# Side-chain swaps in a minibinder against ribosomal protein S18-alanine N-acetyltransferase

Target, ribosomal protein S18-alanine N-acetyltransferase from Clostridia: MKKDDSMTEREERRDTDHYIAQDGSFWGVREAVPADLNDLVTLDDITKPVPWGRDAIAGFIGCVPGVFVLYPSNRAGMTLGGPVGFVIARWLGDECEIMSIGVHPQYRRRGLGRMLMETVRRTTLAHGKTSWILEVREYNTPALSLYKSIGFLEVGKRRDYYIDTGEAAILMRGDTTNGDPQ

Starting binder: MKLNIKRVVKNADRYYISSQSIKLLAQYKKQDEEHRKELKKALLEAYEKKGSEGALYIYNEFEKIDQ

A model of the two together, with the target as the first chain:
């Protein structure tokens, strides 16, 4: 008798955040599961100047916060397609670090990065952590604009930092209680 | 891409506590044997001469990959 994969079903039923973009389209964000790994490797390759690679990504699936995936859905919350965005985060002491975030190029400028960030913000706050941090390339104007709009503030700069270009990193910190009216 | 030895050594104490270490280790796997040796030599020298803890950490991670 083949055992039903009840653990996979339970993981797929974990807290899913539902979002509506300004254009009316519906989106879901959930924790990644092992079955998402191939899609994540593809997204990593097409969205990041220096990809992490399969093994590193796999190591964060199942961690907390870990890896979240963003995918198209309908009004009823039904999944309409595979992941088109992701975020990877970890606890760094009493803060959450955003380690990587990517949205498929054909889906950019729809607020999808903000949805991924909001899921991490809620998760971080739910674990009692009020601070989150990241580093971003100084010339990545779209990402800088997004983070500032969420309330991140520049707290430092590291010249000659990124391994591929030597581009400076802008270090930013935010407050996870910002934007939660509840 | 070919890792810049001076940049890696200069940033070692920043990389080992950041997500850059993940990218660094992934790129190290793509370096040829000669460049791997030069990277490890430079990192070990930085630890021995300047006490760079990040250099030692990264050196040890590179050693694990080469095993």
């Amino acid at each position: 008798m083949k055992k039903d994969d009840s653990m996979t079903e339970r993981e797929e039923r974990r807290d899913t955040d539902h979002y509506i973009a300004q254009d009316g389209s519906f989106w879901g964000v959930r924790e990644a599961v092992p079955a998402d790994l191939n899609d994540l490797v593809t997204l990593d390759d097409i969205t990041k100047p220096v990809p992490w690679g399969r093994d590193a990504i796999a190591g964060f699936i199942g961690c907390v916060p870990g890896v979240f995936v963003l995918y198209p859905s309908n009004r009823a919350g039904m999944t309409l397609g595979g992941p088109v965005g992701f975020v990877i985060a970890r606890w760094l002491g009493d803060e959450c670090e955003i380690m990587s975030i990517g949205v498929h190029p054909q889906y950019r400028r729809r607020g999808l990065g903000r949805m991924l960030m909001e899921t991490v913000r809620r998760t971080t706050l739910a674990h009692g952590k009020t601070s989150w941090i990241l580093e971003v390339r100084e010339y990545n104007t779209p990402a800088l604009s997004l983070y500032k709009s969420i309330g991140f503030l520049e707290v430092g700069k590291r010249r000659d930092y990124y391994i591929d270009t030597g581009e400076a990193a802008i270090l930013m910190r935010g407050d996870t209680t910002n934007g939660d009216p509840q | 891409m070919k890792l810049n030895i001076k940049r890696v050594v200069k940033n070692a104490d920043r990389y080992y506590i950041s997500s850059q270490s993940i990218k660094l280790l992934a790129q190290y796997k793509k370096q040829d044997e000669e460049h791997r040796k030069e990277l490890k030599k430079a990192l070990l020298e930085a630890y021995e001469k300047k006490g760079s803890e990040g250099a030692l950490y990264i050196y040890n991670e590179f050693e694990k990959i080469d095993q």

All structures and binding outcomes here were computed, and none was measured.

## Round 1: S19K + Q20R + Q27N

Binder Ser19 lay against target Met99, Gln20 against target Tyr161 and Tyr162, and Gln27 against target Val50. Set against the parent (the best design so far), the variant was a much weaker predicted binder and was dropped. It could not be placed reliably on the target, leaving the cause open.

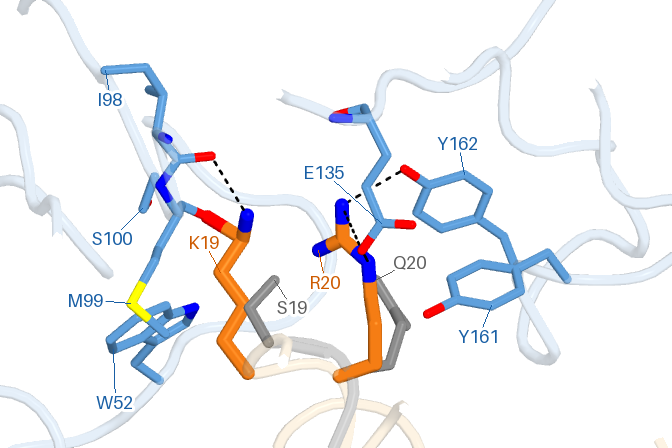
Q20R and S19K near target Met99, Tyr161 and Tyr162, with old side chains gray, new ones orange and target residues blue. In every panel, a dashed line is a polar contact in that particular model; only those that persist from model to model count as bonds in the text.

## Round 2: S19K

Only binder Ser19, beside target Met99, changed. Carrying S19K, the binder was probably far weaker than the parent, which stayed. Lys19 hydrogen-bonded to the target backbone at Met99 and Glu135, so the contacts did not explain the loss. Confining a long, charged side chain there may have cost more than those bonds returned.

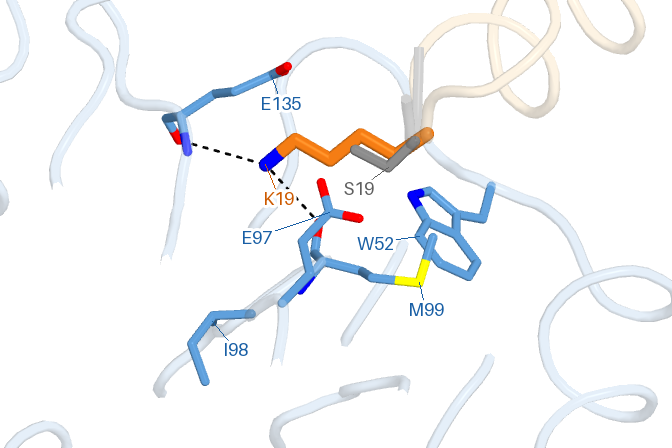
S19K near target Glu97, Met99 and Glu135.

## Round 3: R14Q

Binder Arg14, in helix 1, touched target Tyr161 and the like-charged Arg158. With R14Q, the design was predicted to bind like the parent and was not kept. Gln14 touched only Arg158, so relief of repulsion may have offset the lost aromatic contact.

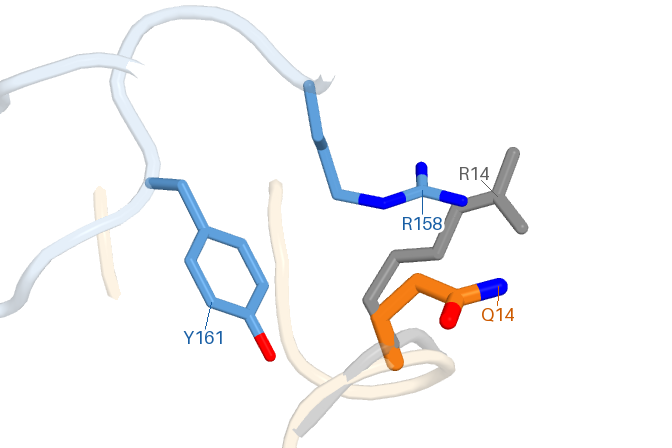
R14Q beside target Arg158 and Tyr161.

## Round 4: R14A + I17G + K37E

Binder Arg14 met target Arg158 and Tyr161, Ile17 hydrogen-bonded through its backbone to target Arg90, and Lys37 had no lasting target contact. Predicted affinity improved, and this became the parent.

Ala14 still touched Arg158, Gly17 only grazed Arg90, and Glu37 stayed clear, while binder Arg7 settled against target Asp160. Less positive charge may have helped, but glutamine at 14 had brought no gain, and no single swap could be credited.

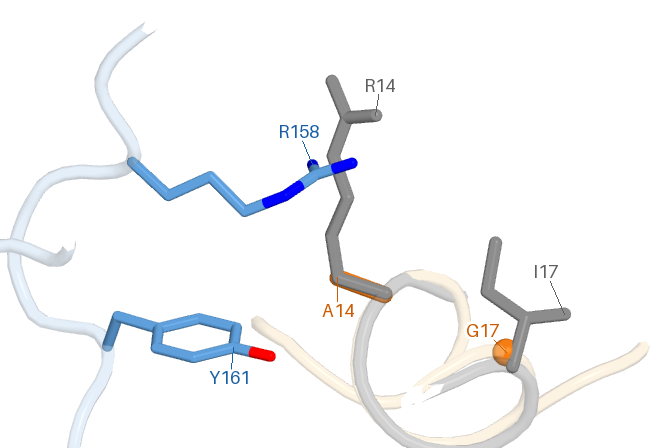
R14A and I17G, with target Arg158 and Tyr161.

## Round 5: R7K + Q27N + E61Q

Binder Arg7 formed a salt bridge with target Asp160, hydrogen-bonded to the Ile163 backbone and touched Gly166. Binder Gln27 met target Val50 and Ile163, while Glu61 lay off the interface. With these swaps, the modelled complex weakened sharply, and the parent stayed. No dependable binding arrangement emerged to show why.

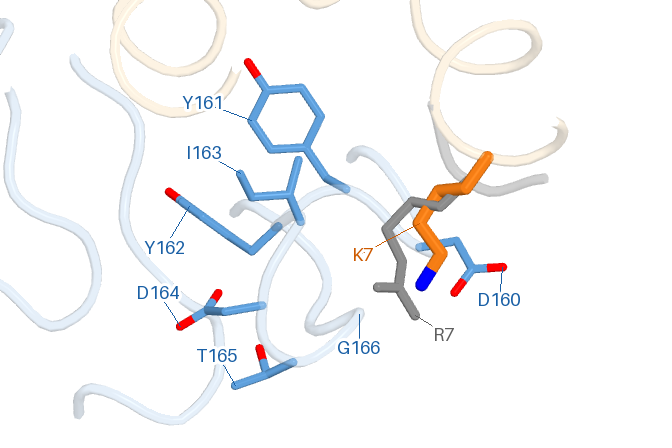
R7K beside the target loop from Asp160 to Gly166.

## Round 6: L3T + I22V + K23F

Binder Leu3 touched target Ile163, and Ile22 touched target Trp52 and Phe60. Binder Lys23 lay against target Val50 and Trp52, near the like-charged Arg137. The variant was a far weaker predicted binder than the parent and was discarded.

Thr3 scarcely reached Ile163, Val22 lost Phe60, and Phe23 traded Trp52 for Ile163. Binder Gln20 and Leu24 also engaged Ile163, while Gln27 left Val50. The new contacts may not have compensated for thinner hydrophobic packing at 3 and 22.

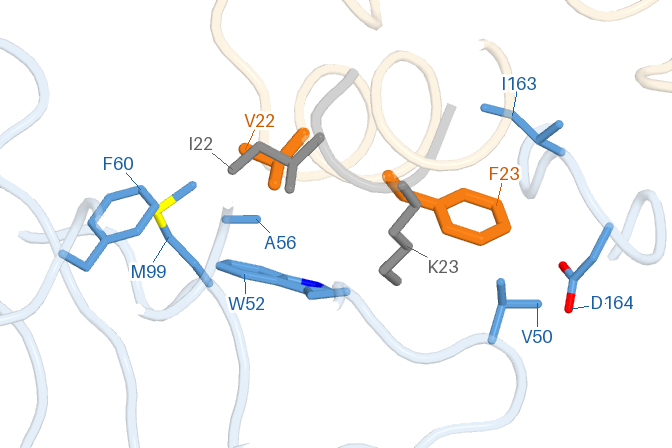
K23F and I22V near target Val50, Trp52, Phe60 and Ile163.

## Round 7: K23E

This swap reversed the charge of binder Lys23, which touched target Val50 and Trp52 near Arg137. Carrying K23E, the binder was probably stronger, and it became the parent. Glu23 kept only Val50, and binder Gln20 gained target Ile163. No salt bridge to Arg137 appeared, so relief of repulsion was the likelier explanation.

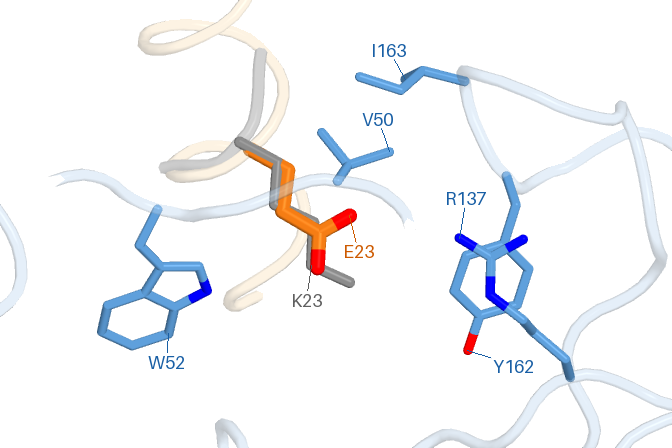
K23E near target Val50, Trp52 and Arg137.

## Round 8: Y16K + Q27V + R36K

Binder Gln27, in helix 2, touched target Val50 and Ile163, whereas Tyr16 and Arg36 had no persistent contacts. The design was predicted to bind better and replaced the parent.

Val27 touched only Ile163, both lysines stayed off the target, and binder Ser18 gained a hydrogen bond to target Glu135. That bond and the nonpolar pairing of valine with isoleucine may have helped, though the swaps were not separated.

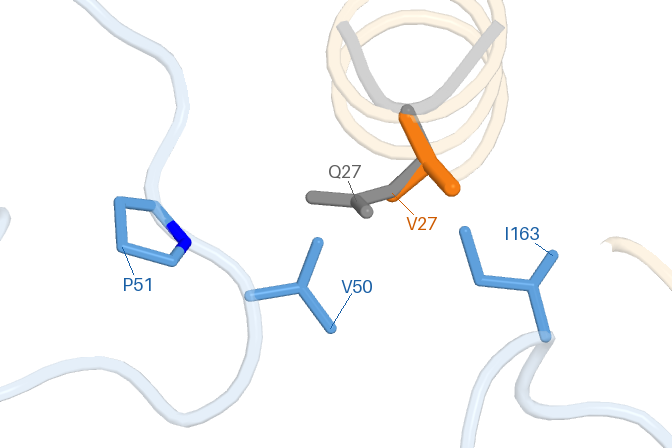
Q27V near target Val50, Pro51 and Ile163.

## Round 9: R7K

Binder Arg7, which held target Asp160, Gly166 and the Ile163 backbone, changed alone. Predicted affinity was severely compromised, and the parent stayed. Lys7 kept the Asp160 salt bridge but lost the backbone hydrogen bond and the packing. Charge alone seemed insufficient, probably because arginine's broad guanidinium group can engage several partners at once.

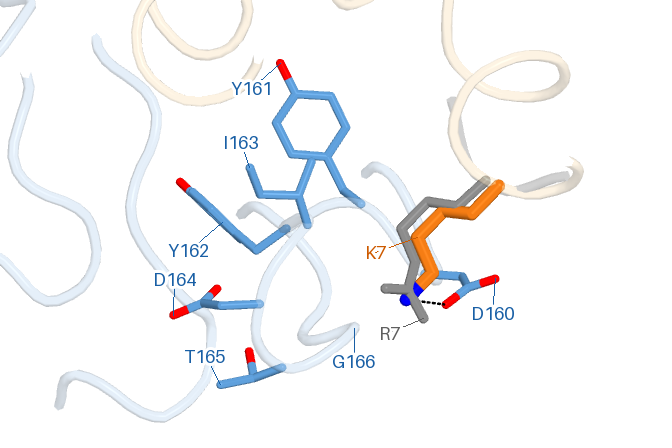
R7K with target Asp160, Ile163 and Gly166.

## Round 10: N11M + A14V + G17F

Binder Asn11 hydrogen-bonded to the target's Asp160 backbone and touched Tyr161. Binder Ala14 met target Arg158, and Gly17 skimmed target Arg90, Leu92 and Glu97. The modelled complex weakened, so the swaps were dropped.

Met11 kept Tyr161 but lost the hydrogen bond, Val14 added Tyr161, and Phe17 only brushed Arg90. Binder Ser18 and Ser19 lost their bonds to target Glu135 and the Met99 backbone, respectively. Extra packing apparently did not replace these polar links.

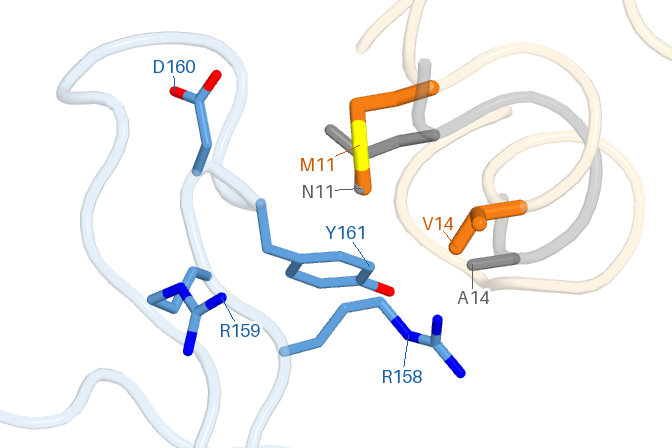
N11M and A14V beside target Arg158, Asp160 and Tyr161.

## Round 11: A14P + S19P + E23Q

Binder Ala14 touched target Arg158, Ser19 hydrogen-bonded to the target's Met99 backbone, and Glu23 met target Val50. The variant was predicted to be equivalent to the parent, which was retained.

Pro14 kept Arg158, and Pro19 gave up the hydrogen bond but nestled against target Glu97 and Met99. Gln23 bonded to the Val50 backbone and touched target Trp52. Compact proline may have suited the start of helix 2, and position 23 seemed not to require a negative charge.

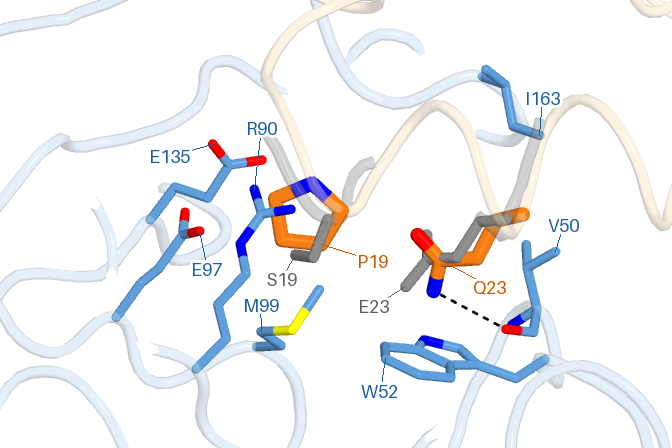
S19P and E23Q near target Val50, Trp52, Glu97 and Met99.

## Round 12: R7Y

Tyrosine replaced binder Arg7, the link to target Asp160, Ile163 and Gly166. Carrying R7Y, the binder was probably much weaker, and the parent stood. Tyr7 rested against Asp160 and Gly166 but made neither polar bond. Together with the lysine result, this suggested that neither packing nor charge sufficed without the Ile163 backbone bond.

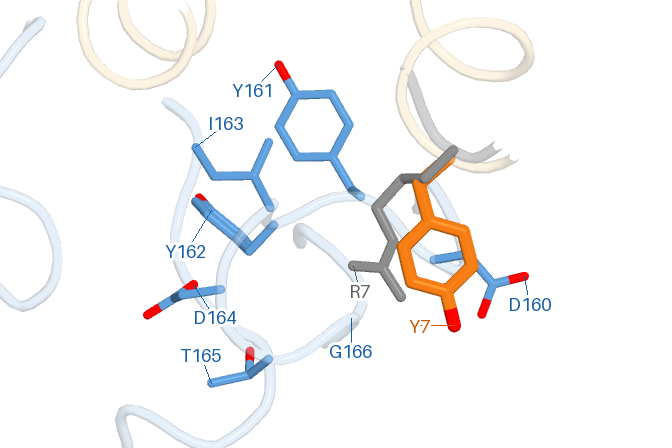
R7Y with target Asp160, Ile163 and Gly166.

## Round 13: A26G

Binder Ala26 only grazed target Pro51 and Trp52. With A26G, the design was expected to bind like the parent and was not adopted. Gly26 made no lasting contact, while binder Glu23 picked up Trp52. The methyl group apparently contributed little.

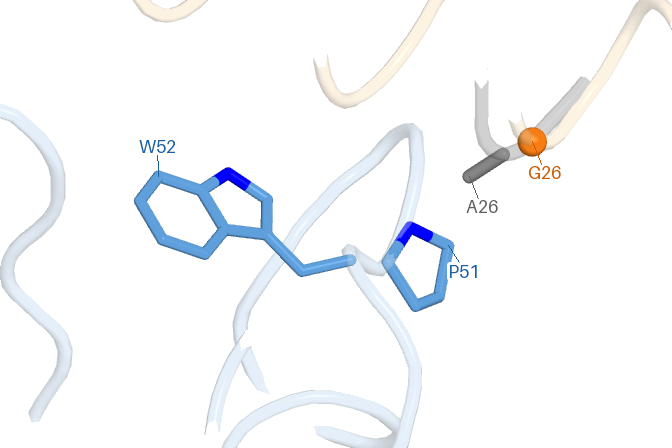
A26G near target Pro51 and Trp52.

## Round 14: N11S + S19A + E23W

Binder Asn11 and Ser19 bonded to the target backbone at Asp160 and Met99, respectively, and Glu23 touched target Val50. Predicted affinity fell steeply, leaving the parent in place.

Ser11 kept its bond but traded target Tyr161 for Ile163, Ala19 lost its bond, and Trp23 added Ile163. Binder Arg7 lost its Asp160 salt bridge, and Leu3 left Ile163. Rearrangement around Ile163 may have disturbed the arginine anchor, though the responsible swap was unclear.

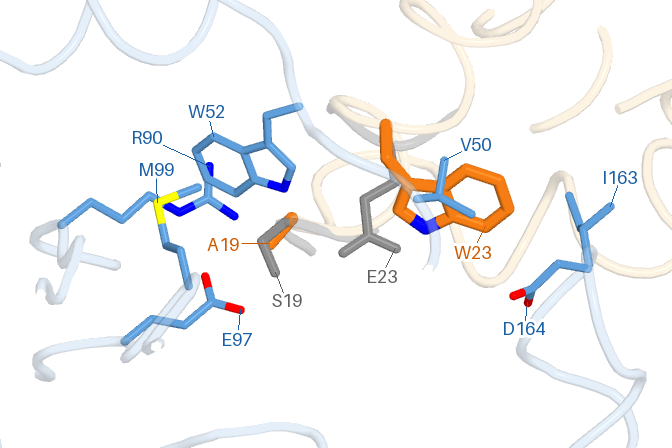
E23W and S19A near target Val50, Met99 and Ile163.

## Round 15: M1L + A14W + Q20V

Binder Met1 touched target Ile163 and Asp164, Ala14 met target Arg158, and Gln20 lay against target Tyr161, Tyr162 and Ile163. The modelled complex held as before, and the parent stayed. Leu1 and Val20 lost only Ile163, and Trp14 touched just Arg158. Those Ile163 contacts seemed dispensable, and position 14 appeared to have room to spare.

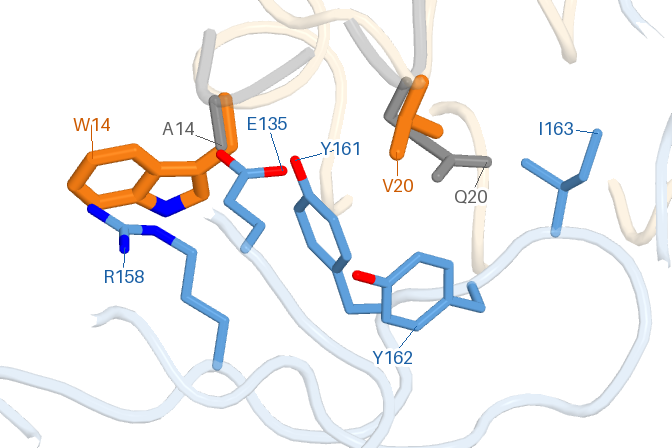
Q20V and A14W near target Arg158, Tyr161, Tyr162 and Ile163.

## Round 16: R7Y + S18A + Q20F

Binder Arg7 held the target's Asp160 loop, Ser18 hydrogen-bonded to target Glu135 and Tyr161, and Gln20 touched target Tyr161 through Ile163. The variant was a far weaker predicted binder than the parent and was dropped.

Tyr7 again lacked both polar bonds, Ala18 lost both of serine's, and Phe20 kept the same neighbours. R7Y had caused a large loss alone, so the effects of the other swaps remained unclear.

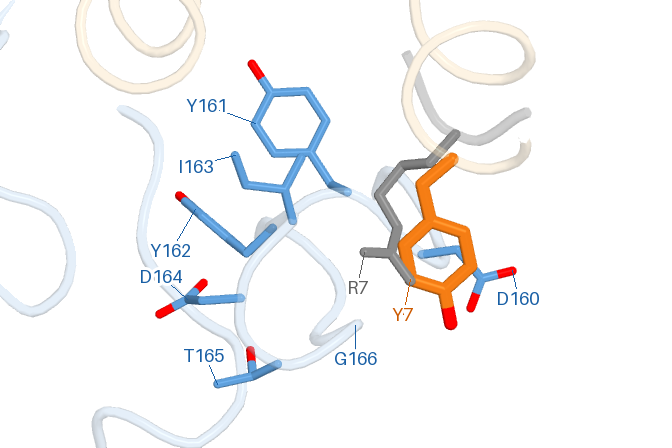
R7Y beside the target loop from Asp160 to Gly166.

## The final design

The best design came from round 8 and carried R14A + Y16K + I17G + K23E + Q27V + R36K + K37E. It was predicted to bind far better than the starting binder, with a confidently modelled interface.

Final binder: MKLNIKRVVKNADAYKGSSQSIELLAVYKKQDEEHKEELKKALLEAYEKKGSEGALYIYNEFEKIDQ

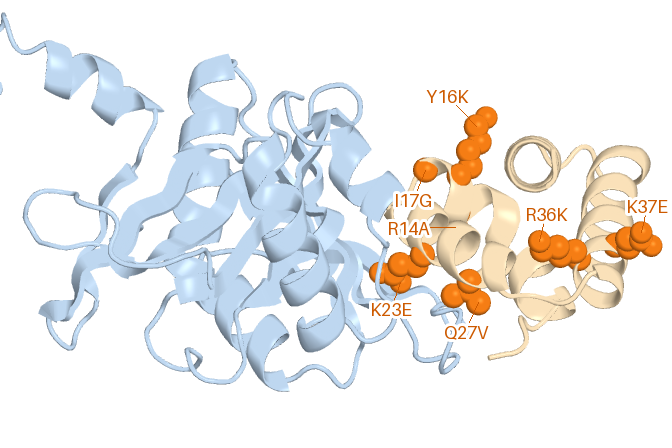
The final complex, with the target pale blue, the binder pale orange and side chains that differ from the start as orange spheres.

## What this target wants

The predictions favored a firm hold on the target loop from Asp160 to Gly166. Binder Arg7 was the clearest requirement, as neither lysine nor tyrosine could replace it. Binder Lys10 added a salt bridge to Asp160, while Asn11 and Tyr15 hydrogen-bonded to the loop's backbone, although these were never changed singly.

Around binder helix 2, the favored design had Ser18 bonding to target Glu135 and Tyr161, a compact residue at 19 beside target Met99, and hydrophobic Ile22 against target Trp52 and Phe60. Glutamate at 23, near target Arg137, was preferred to lysine, and glutamine appeared acceptable. Nonpolar Leu3 and Val27 covered target Ile163, while binder positions 14 and 26 seemed tolerant.

The models argued against replacing binder Arg7 and against lysine at 19 or 23. Aromatics at 23 and trading hydrogen bonds for bulk also looked unfavorable, though only in combined swaps.